Side-chain swaps in a minibinder against Hylemonella gracilis acyloxyacyl hydrolase

The starting design was a 64-residue minibinder modelled with two helices lying against acyloxyacyl hydrolase from Hylemonella gracilis. All structures and binding outcomes here are computational predictions, and none was measured.

Target sequence, possibly a single domain of the protein: MCLREFRLHRLLHSIERLALVGLLVCMSGPAWAFDVQMGLGMANFAEDEGSSVSLEVGQGNWQAGVSYSQAYTSSRNLPVWRGYEVAMAGFGYRNPMENLTTYVRGGLLWLVDTEQIFKRDSNPGRFLLIGIEAPLLKTHSNGVLKVALEGGSMGKGAELRTGEEVGHGFLSQALLKWAF

Starting binder: DEMSEVLQRILAVAQQVAKQMEERAKNTKDPEEKEFAENAKQRAESLAEFVRMLLRINDALQSQ

The two are predicted to dock like this:
């Protein structure tokens, strides 16, 4: 199995795990008061492009969430197969408005050296993001499809064996979310 | 393909959860538990609907 197939395998199993955890949250009492949503996203960890899957739970104006992302260093004049994984966990505050919701969220960020390219790391790092999300449609089962854009900062990251830094700087995402 | 296999496993679990919550809602005497089970059933059905949508998209991409 080549590295590309291995990374796809890990992403798909992360999607599965987060979906199942979301179901478990729905089955927890008094879980009928919790909002639960999954996200699939495209991210930029500074100049590193990536993809993400996330799970968020919320109650009232508060939310908590976790995410798993794969990031590539291909734009850094490094070998194409150089990459790393990012885990994030945190909480936030959301402000619903007429047609959209604004939010702020922050927490801890872990860089995972799956390809053995880090010289050193400063895990856990931190992140702070602001964002907006808006509903696109509501289904017969009361599921809601949403889009979201978020941006902010992250750090302290890791140093690659080449001396370059990852996991520090501007962080942005575009997400498709399903509330269920 | 691996995508379809993963999505079908999620779908199967969501459908099983919905069925279990339906039975729980029918069999309980506690109104609070009944409301909880009915809500959990509907949310599991919503996840199943999303996963079916993803399966259709994946099948369409496979046939290009």
């Amino acid at each position: 199995m080549c590295l590309r197939e291995f990374r796809l395998h890990r992403l798909l199993h992360s999607i599965e795990r987060l979906a199942l955890v979301g179901l478990l949250v729905c089955m927890s009492g008094p879980a009928w008061a919790f909002d639960v949503q999954m996200g699939l996203g495209m991210a930029n960890f500074a100049e590193d492009e990536g993809s993400s899957v996330s799970l968020e739970v919320g109650q009232g104006n508060w939310q908590a969430g976790v995410s798993y992302s794969q990031a590539y260093t291909s734009s850094r004049n490094l070998p194409v197969w150089r990459g790393y994984e990012v885990a994030m966990a945190g909480f936030g505050y959301r402000n619903p408005m007429e047609n959209l919701t604004t939010y702020v969220r922050g927490g801890l960020l872990w860089l995972v050296d799956t390809e053995q390219i880090f010289k050193r790391d400063s895990n856990p790092g931190r992140f702070l993001l602001i964002g907006i999300e808006a509903p696109l449609l509501k289904t017969h089962s009361n599921g809601v499809l949403k889009v979201a854009l978020e941006g902010g900062s992250m750090g302290k990251g890791a140093e690659l064996r080449t001396g370059e830094e990852v996991g520090h700087g501007f962080l942005s995402q575009a997400l498709l979310k399903w509330a269920f | 393909d691996e995508m379809s296999e993963v999505l079908q496993r999620i779908l199967a679990v969501a459908q099983q959860v919905a069925k279990q919550m339906e039975e729980r809602a029918k069999n309980t005497k506690d109104p609070e538990e009944k409301e909880f089970a009915e809500n959990a059933k509907q949310r599991a059905e919503s996840l199943a609907e999303f996963v079916r949508m993803l399966l259709r998209i994946n099948d369409a991409l496979q046939s290009q």

The binder's first helix followed a helix near the target's N-terminus. Binder Glu2 hydrogen-bonded to target His9, and binder Arg9 formed a salt bridge with target Glu16. The binder's Met3, Val6, Ile10, Val13 and Val17 covered a target stripe made of Leu12, Glu16, Ala19, Leu20 and Met27. The second helix, through Phe36, Gln42, Arg43, Ser46, Leu47, Glu49 and Phe50, met the far end of that target helix and the stretch after it, along with target Thr139 to Asn142, Trp178 and Phe180. This design was the first baseline, meaning the best so far, on which each new swap was made.

Binding-wise, the F50H variant was predicted to be impaired. Binder Phe50 had rested against target Trp178. Histidine kept that contact and also reached target Gly143, but binder Ser46 lost its hydrogen bonding to Trp178, and binder Val6 came off target Glu16. The smaller, more polar ring may have seated the helix differently. Phenylalanine stayed.

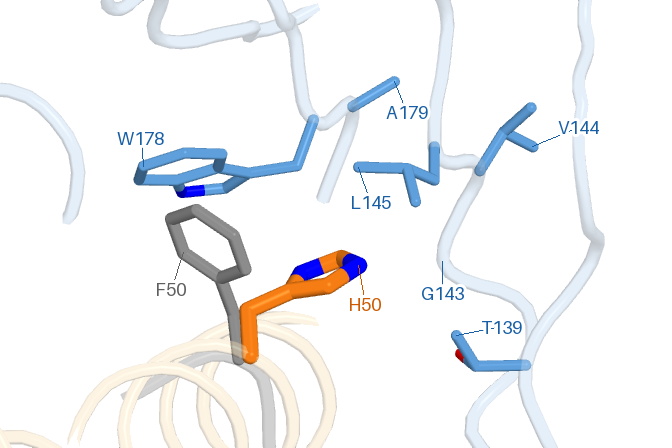
F50H near target Gly143 and Trp178, with the old side chain in gray, the new one in orange and target residues in blue. Only one of the repeated predictions is pictured each time, with dashes for its possible hydrogen bonds; only those that persist from model to model count as bonds in the text.

L47S rendered the binder far less potent at binding the target in the prediction. Binder Leu47 had bridged target Leu23 and Phe180, which serine only grazed. New packing appeared elsewhere, including binder Ala14 on target Leu23 and binder Met21 on target Met27, but binder Ser46 lost its bonding to target Trp178. Those gains apparently could not make up for a small hydroxyl in a greasy site, and the swap was dropped.

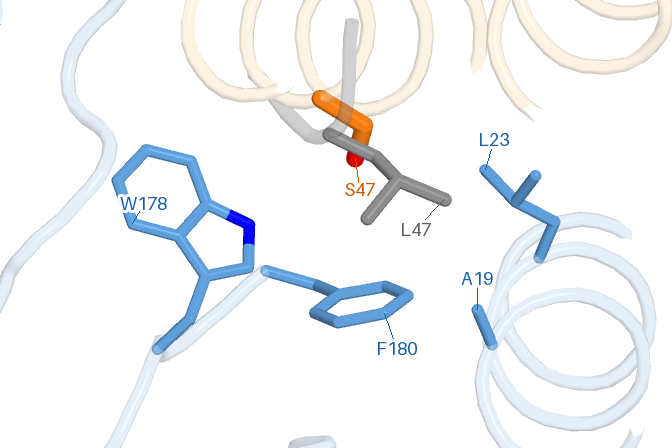
L47S with target Ala19, Leu23, Trp178 and Phe180.

With F50E, the modelled association with the target seemed to deteriorate sharply. No reliable bound arrangement emerged, so there were no new contacts to read. A carboxylate is probably a poor substitute for an aromatic ring against the indole of target Trp178, since shielding a charge from water is costly.

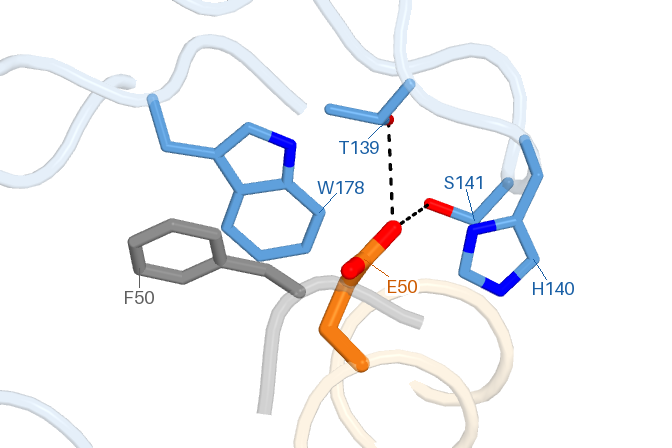
F50E alongside target Thr139, His140, Ser141 and Trp178.

For the binder carrying A44L, the computed association was strongly disfavored relative to the baseline. Binder Ala44, on the second helix, had only brushed target Leu23, and the leucine version could not be placed with confidence. Light contact need not mean spare room: the larger side chain may have crowded the target or the binder's own first helix.

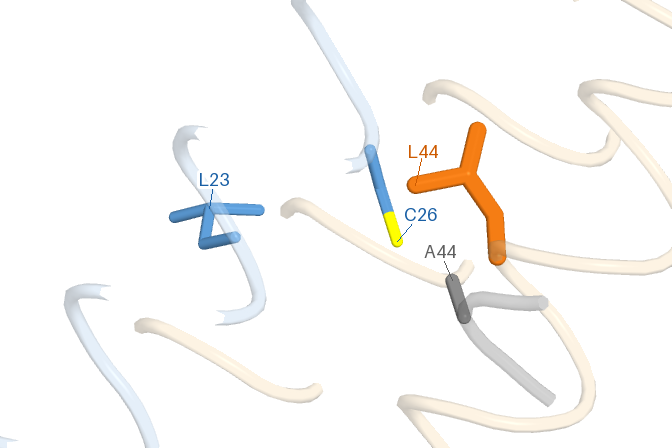
A44L beside target Leu23 and Cys26.

When E49T was introduced into the baseline, predicted binding was left essentially unchanged. Binder Glu49 had hydrogen-bonded to target Thr139 and Ser141, whereas threonine simply leaned on Thr139. Those bonds seemingly added little, as often happens where water can compete for them. The swap was not carried forward.

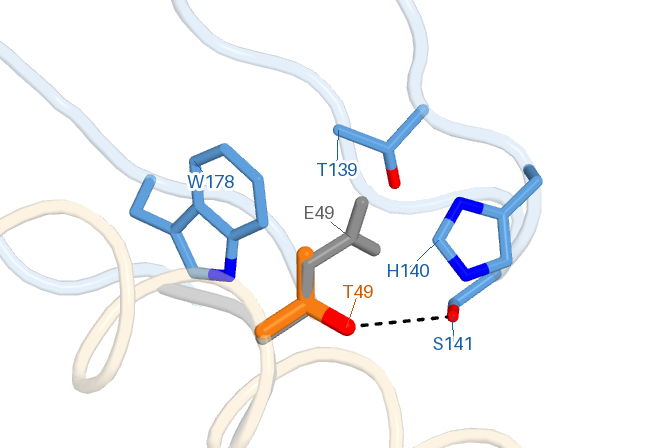
E49T near target Thr139, His140 and Ser141.

In binding terms, the I10L variant was predicted to be badly impaired. Ile10, on the binder's first helix, had covered target Glu16 and Ala19. Leucine shifted to Ala19 and Leu20, while binder Met53 picked up target Trp178. These contacts do not explain so large a loss, though isoleucine's branching close to the backbone may have fitted the site better.

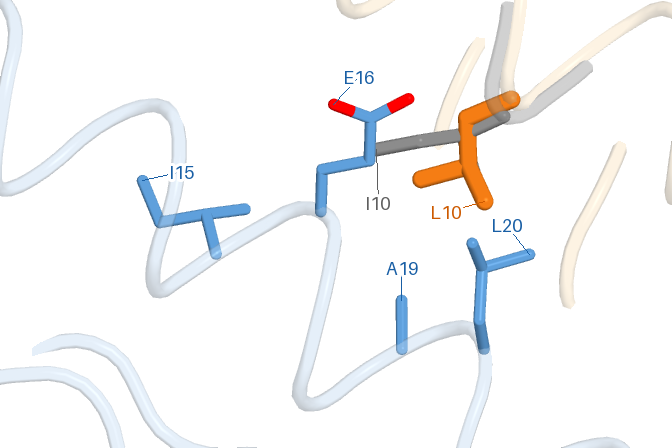
I10L against target Ile15, Glu16, Ala19 and Leu20.

R43K made the binder much less potent in its computed binding. Binder Arg43 had lain against target Cys26 and Phe180 while hydrogen-bonding to the backbone of target Ala31, Phe34 and Phe180. Lysine preserved the charge but yielded no trustworthy complex. That suggests the site depended on arginine's flat guanidinium group, which donates hydrogen bonds in several directions at once.

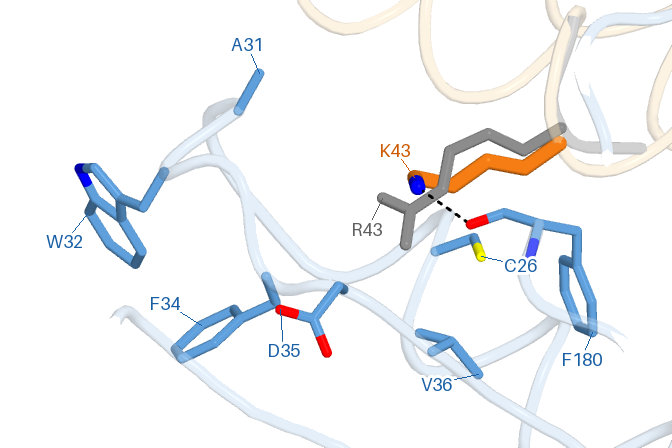
R43K among target Cys26, Ala31, Phe34 and Phe180.

With F36H, the predicted association with the target seemed to improve. Phe36, on the binder's second helix, had sat against target Met27, Ser28 and Gly29, where the target helix gives way to a loop. Histidine still touched Met27 and Gly29 and also hydrogen-bonded to their backbone. Helix ends expose unpaired backbone groups, which plausibly suited a polar ring. This design became the baseline.

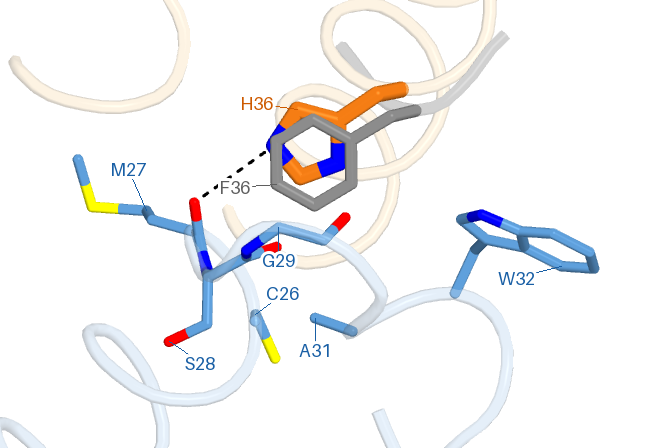
F36H next to target Met27, Ser28 and Gly29.

For the binder with E35A added, the modelled association was on par with the new baseline. Neither glutamate nor alanine at this second-helix position made lasting contact with the target, which fits the lack of effect. The baseline kept Glu35.

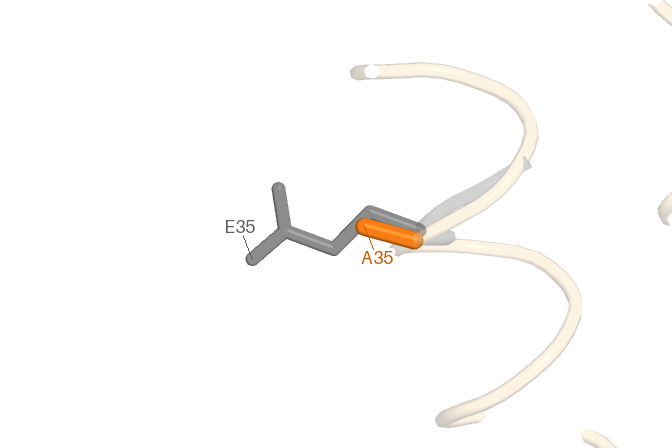
E35A, with no target residue close enough to be drawn.

When R43K was introduced into the baseline, now containing His36, predicted binding was greatly weakened. This time the complex could be interpreted. Lysine kept the packing on target Cys26 and Phe180 and the bond to the Phe180 backbone, but missed the backbone of target Ala31 and Phe34. Binder Ser46 also lost its bonding to target Trp178. Charge alone apparently could not tie these target segments together, so arginine stayed.

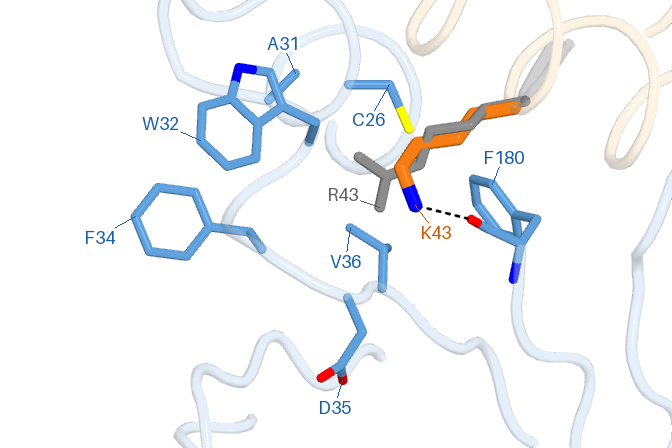
R43K with target Cys26, Ala31, Phe34, Asp35 and Phe180.

As for binding, the F50R variant was computed to be severely impaired. The contact of binder Phe50 with target Trp178 gave way to a complex too uncertain to interpret. Arginine can stack on tryptophan, but with histidine, glutamate and arginine all faring worse, the simplest reading was a preference for a nonpolar ring.

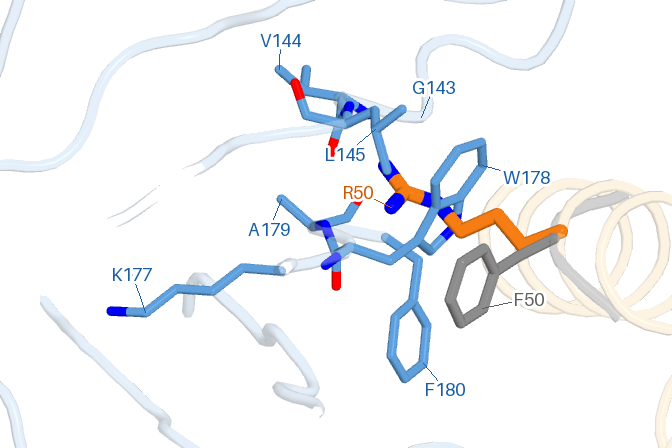
F50R laid onto the earlier design's pose, near target Leu145, Lys177 and Trp178.

E2S left the binder less potent at binding the target, as modelled. Glu2, at the start of the binder's first helix, had bonded to target His9 and lain against both His9 and Leu12. Serine merely skimmed Leu12 and was probably too short to hold down this end of the interface. The swap was discarded.

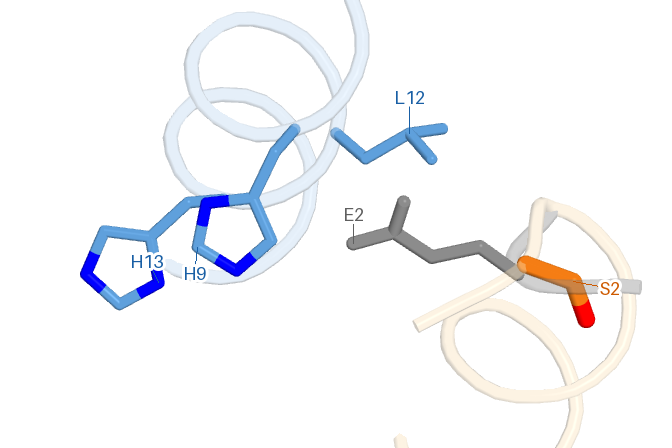
E2S near target His9, Leu12 and His13.

With V6A, the computed association appeared to deteriorate a great deal. Binder Val6 had fitted against target Leu12 and Glu16, a helical turn apart, and the alanine design found no dependable placement. Trimming the valine likely removed packing that kept the binder and target helices in register.

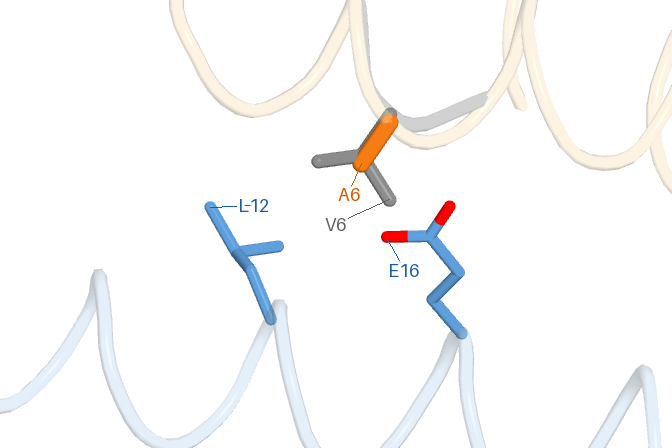
V6A beside target Leu12 and Glu16.

For the design carrying A44M, the predicted association was heavily disfavored against the baseline. Where binder Ala44 had sat lightly by target Leu23, methionine left the bound arrangement unresolved. Even a flexible chain fared as leucine had, which strengthened the inference that space here was tight.

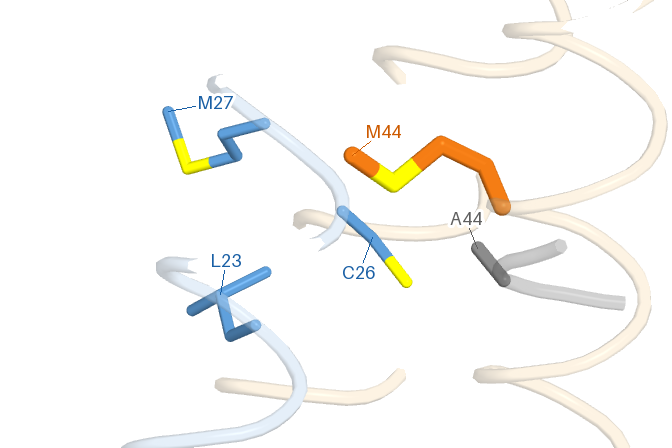
A44M with target Leu23, Cys26 and Met27.

When V13A was put into the baseline, binding was predicted to improve. Val13, on the binder's first helix, had pressed on target Leu20, while alanine only brushed Leu20 and Leu23. Elsewhere, binder His36 gained contact with target Pro30, and binder Arg43 lost its bond to the target Ala31 backbone. The contacts give no clear reason for the gain. Alanine favors helices more than valine does, and its size may have let the binder settle more comfortably. The baseline became V13A/F36H.

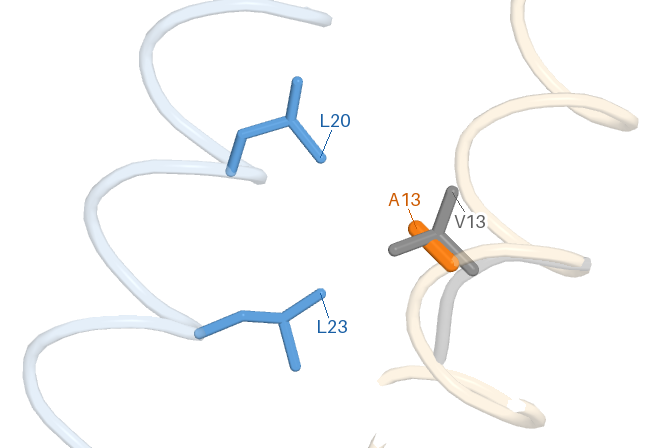
V13A facing target Leu20 and Leu23.

Binding-wise, the R43W variant came out greatly impaired in the prediction. In this baseline, binder Arg43 still touched target Cys26 and Phe180 and bonded to the backbone of Phe34 and Phe180. Tryptophan produced no credible docked structure. Its bulky ring, with a lone NH donor, presumably could not reproduce arginine's bonding, just as lysine had fallen short.

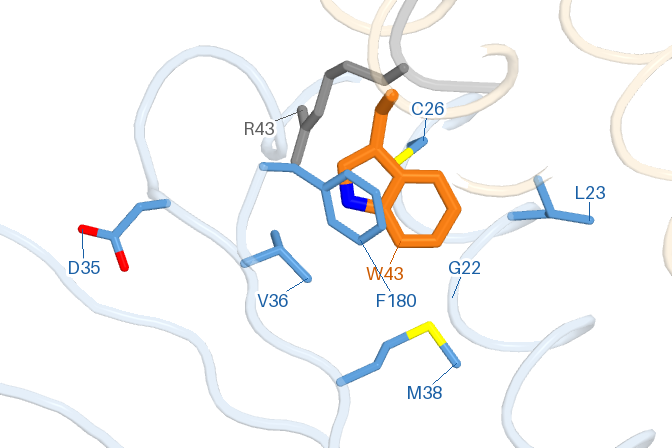
R43W among target Leu23, Cys26, Val36 and Phe180.

Q42R rendered the binder neither more nor less potent in predicted binding. Binder Gln42, on the second helix, had rested on target Asn142, whereas arginine made only glancing contact with target Ser141. The original contact seemed to matter little, and the baseline was retained.

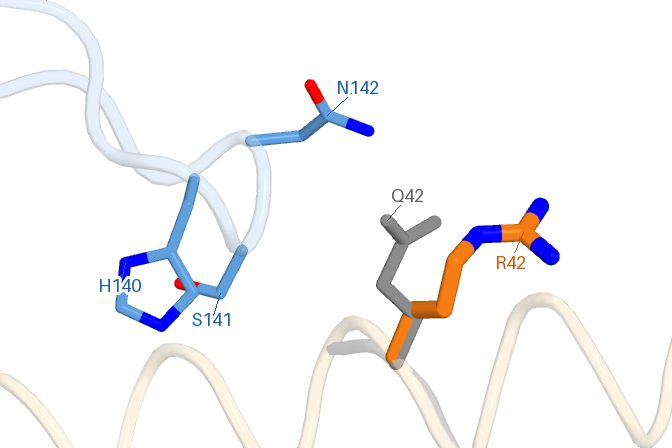
Q42R near target His140, Ser141 and Asn142.

The best design overall was V13A/F36H, predicted to bind far better than the start and with a confidently modelled interface. In its final model, binder His36 bonded to the backbone of target Ser28 and lay against Gly29 and Pro30, so its exact partner in that loop varied between models. Binder Ala14 also met target Leu23, and binder Met53 joined Phe50 on target Trp178.

Final binder: DEMSEVLQRILAAAQQVAKQMEERAKNTKDPEEKEHAENAKQRAESLAEFVRMLLRINDALQSQ

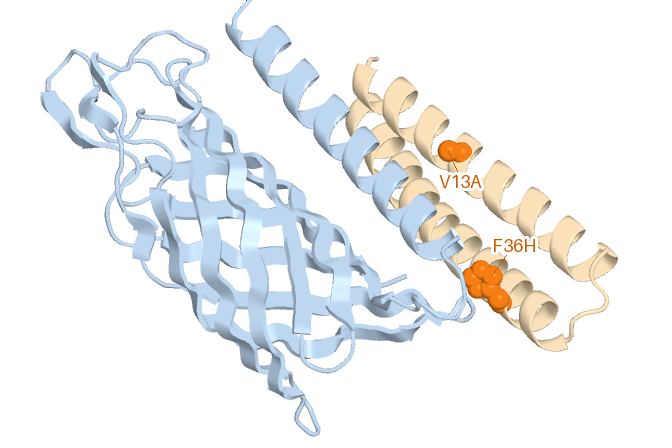
The whole final complex, with the target in pale blue, the binder in pale orange and the V13A/F36H side chains as orange spheres.

For this target, the predictions favor closely fitted hydrophobic packing combined with hydrogen bonds to exposed backbone. On the binder's first helix, that means Val6 and Ile10 along target Leu12, Glu16 and Ala19, glutamate at position 2 to reach target His9, and alanine rather than valine at 13. On the second helix, they favor histidine at 36 by the target's helix end, arginine at 43 for the backbone of target Phe34 and Phe180, leucine at 47 across target Leu23 and Phe180, and phenylalanine at 50 on target Trp178. Bonding from binder Ser46 to that tryptophan vanished in several poorer designs and looks worth preserving, though no swap tested it directly. Binder positions 35, 42 and 49 each tolerated the swap tried. The predictions argue against bulk at 44, polar or charged replacements at 47 and 50, and shorter side chains at 2 and 6, and even against such conservative-looking changes as leucine at 10 or lysine at 43.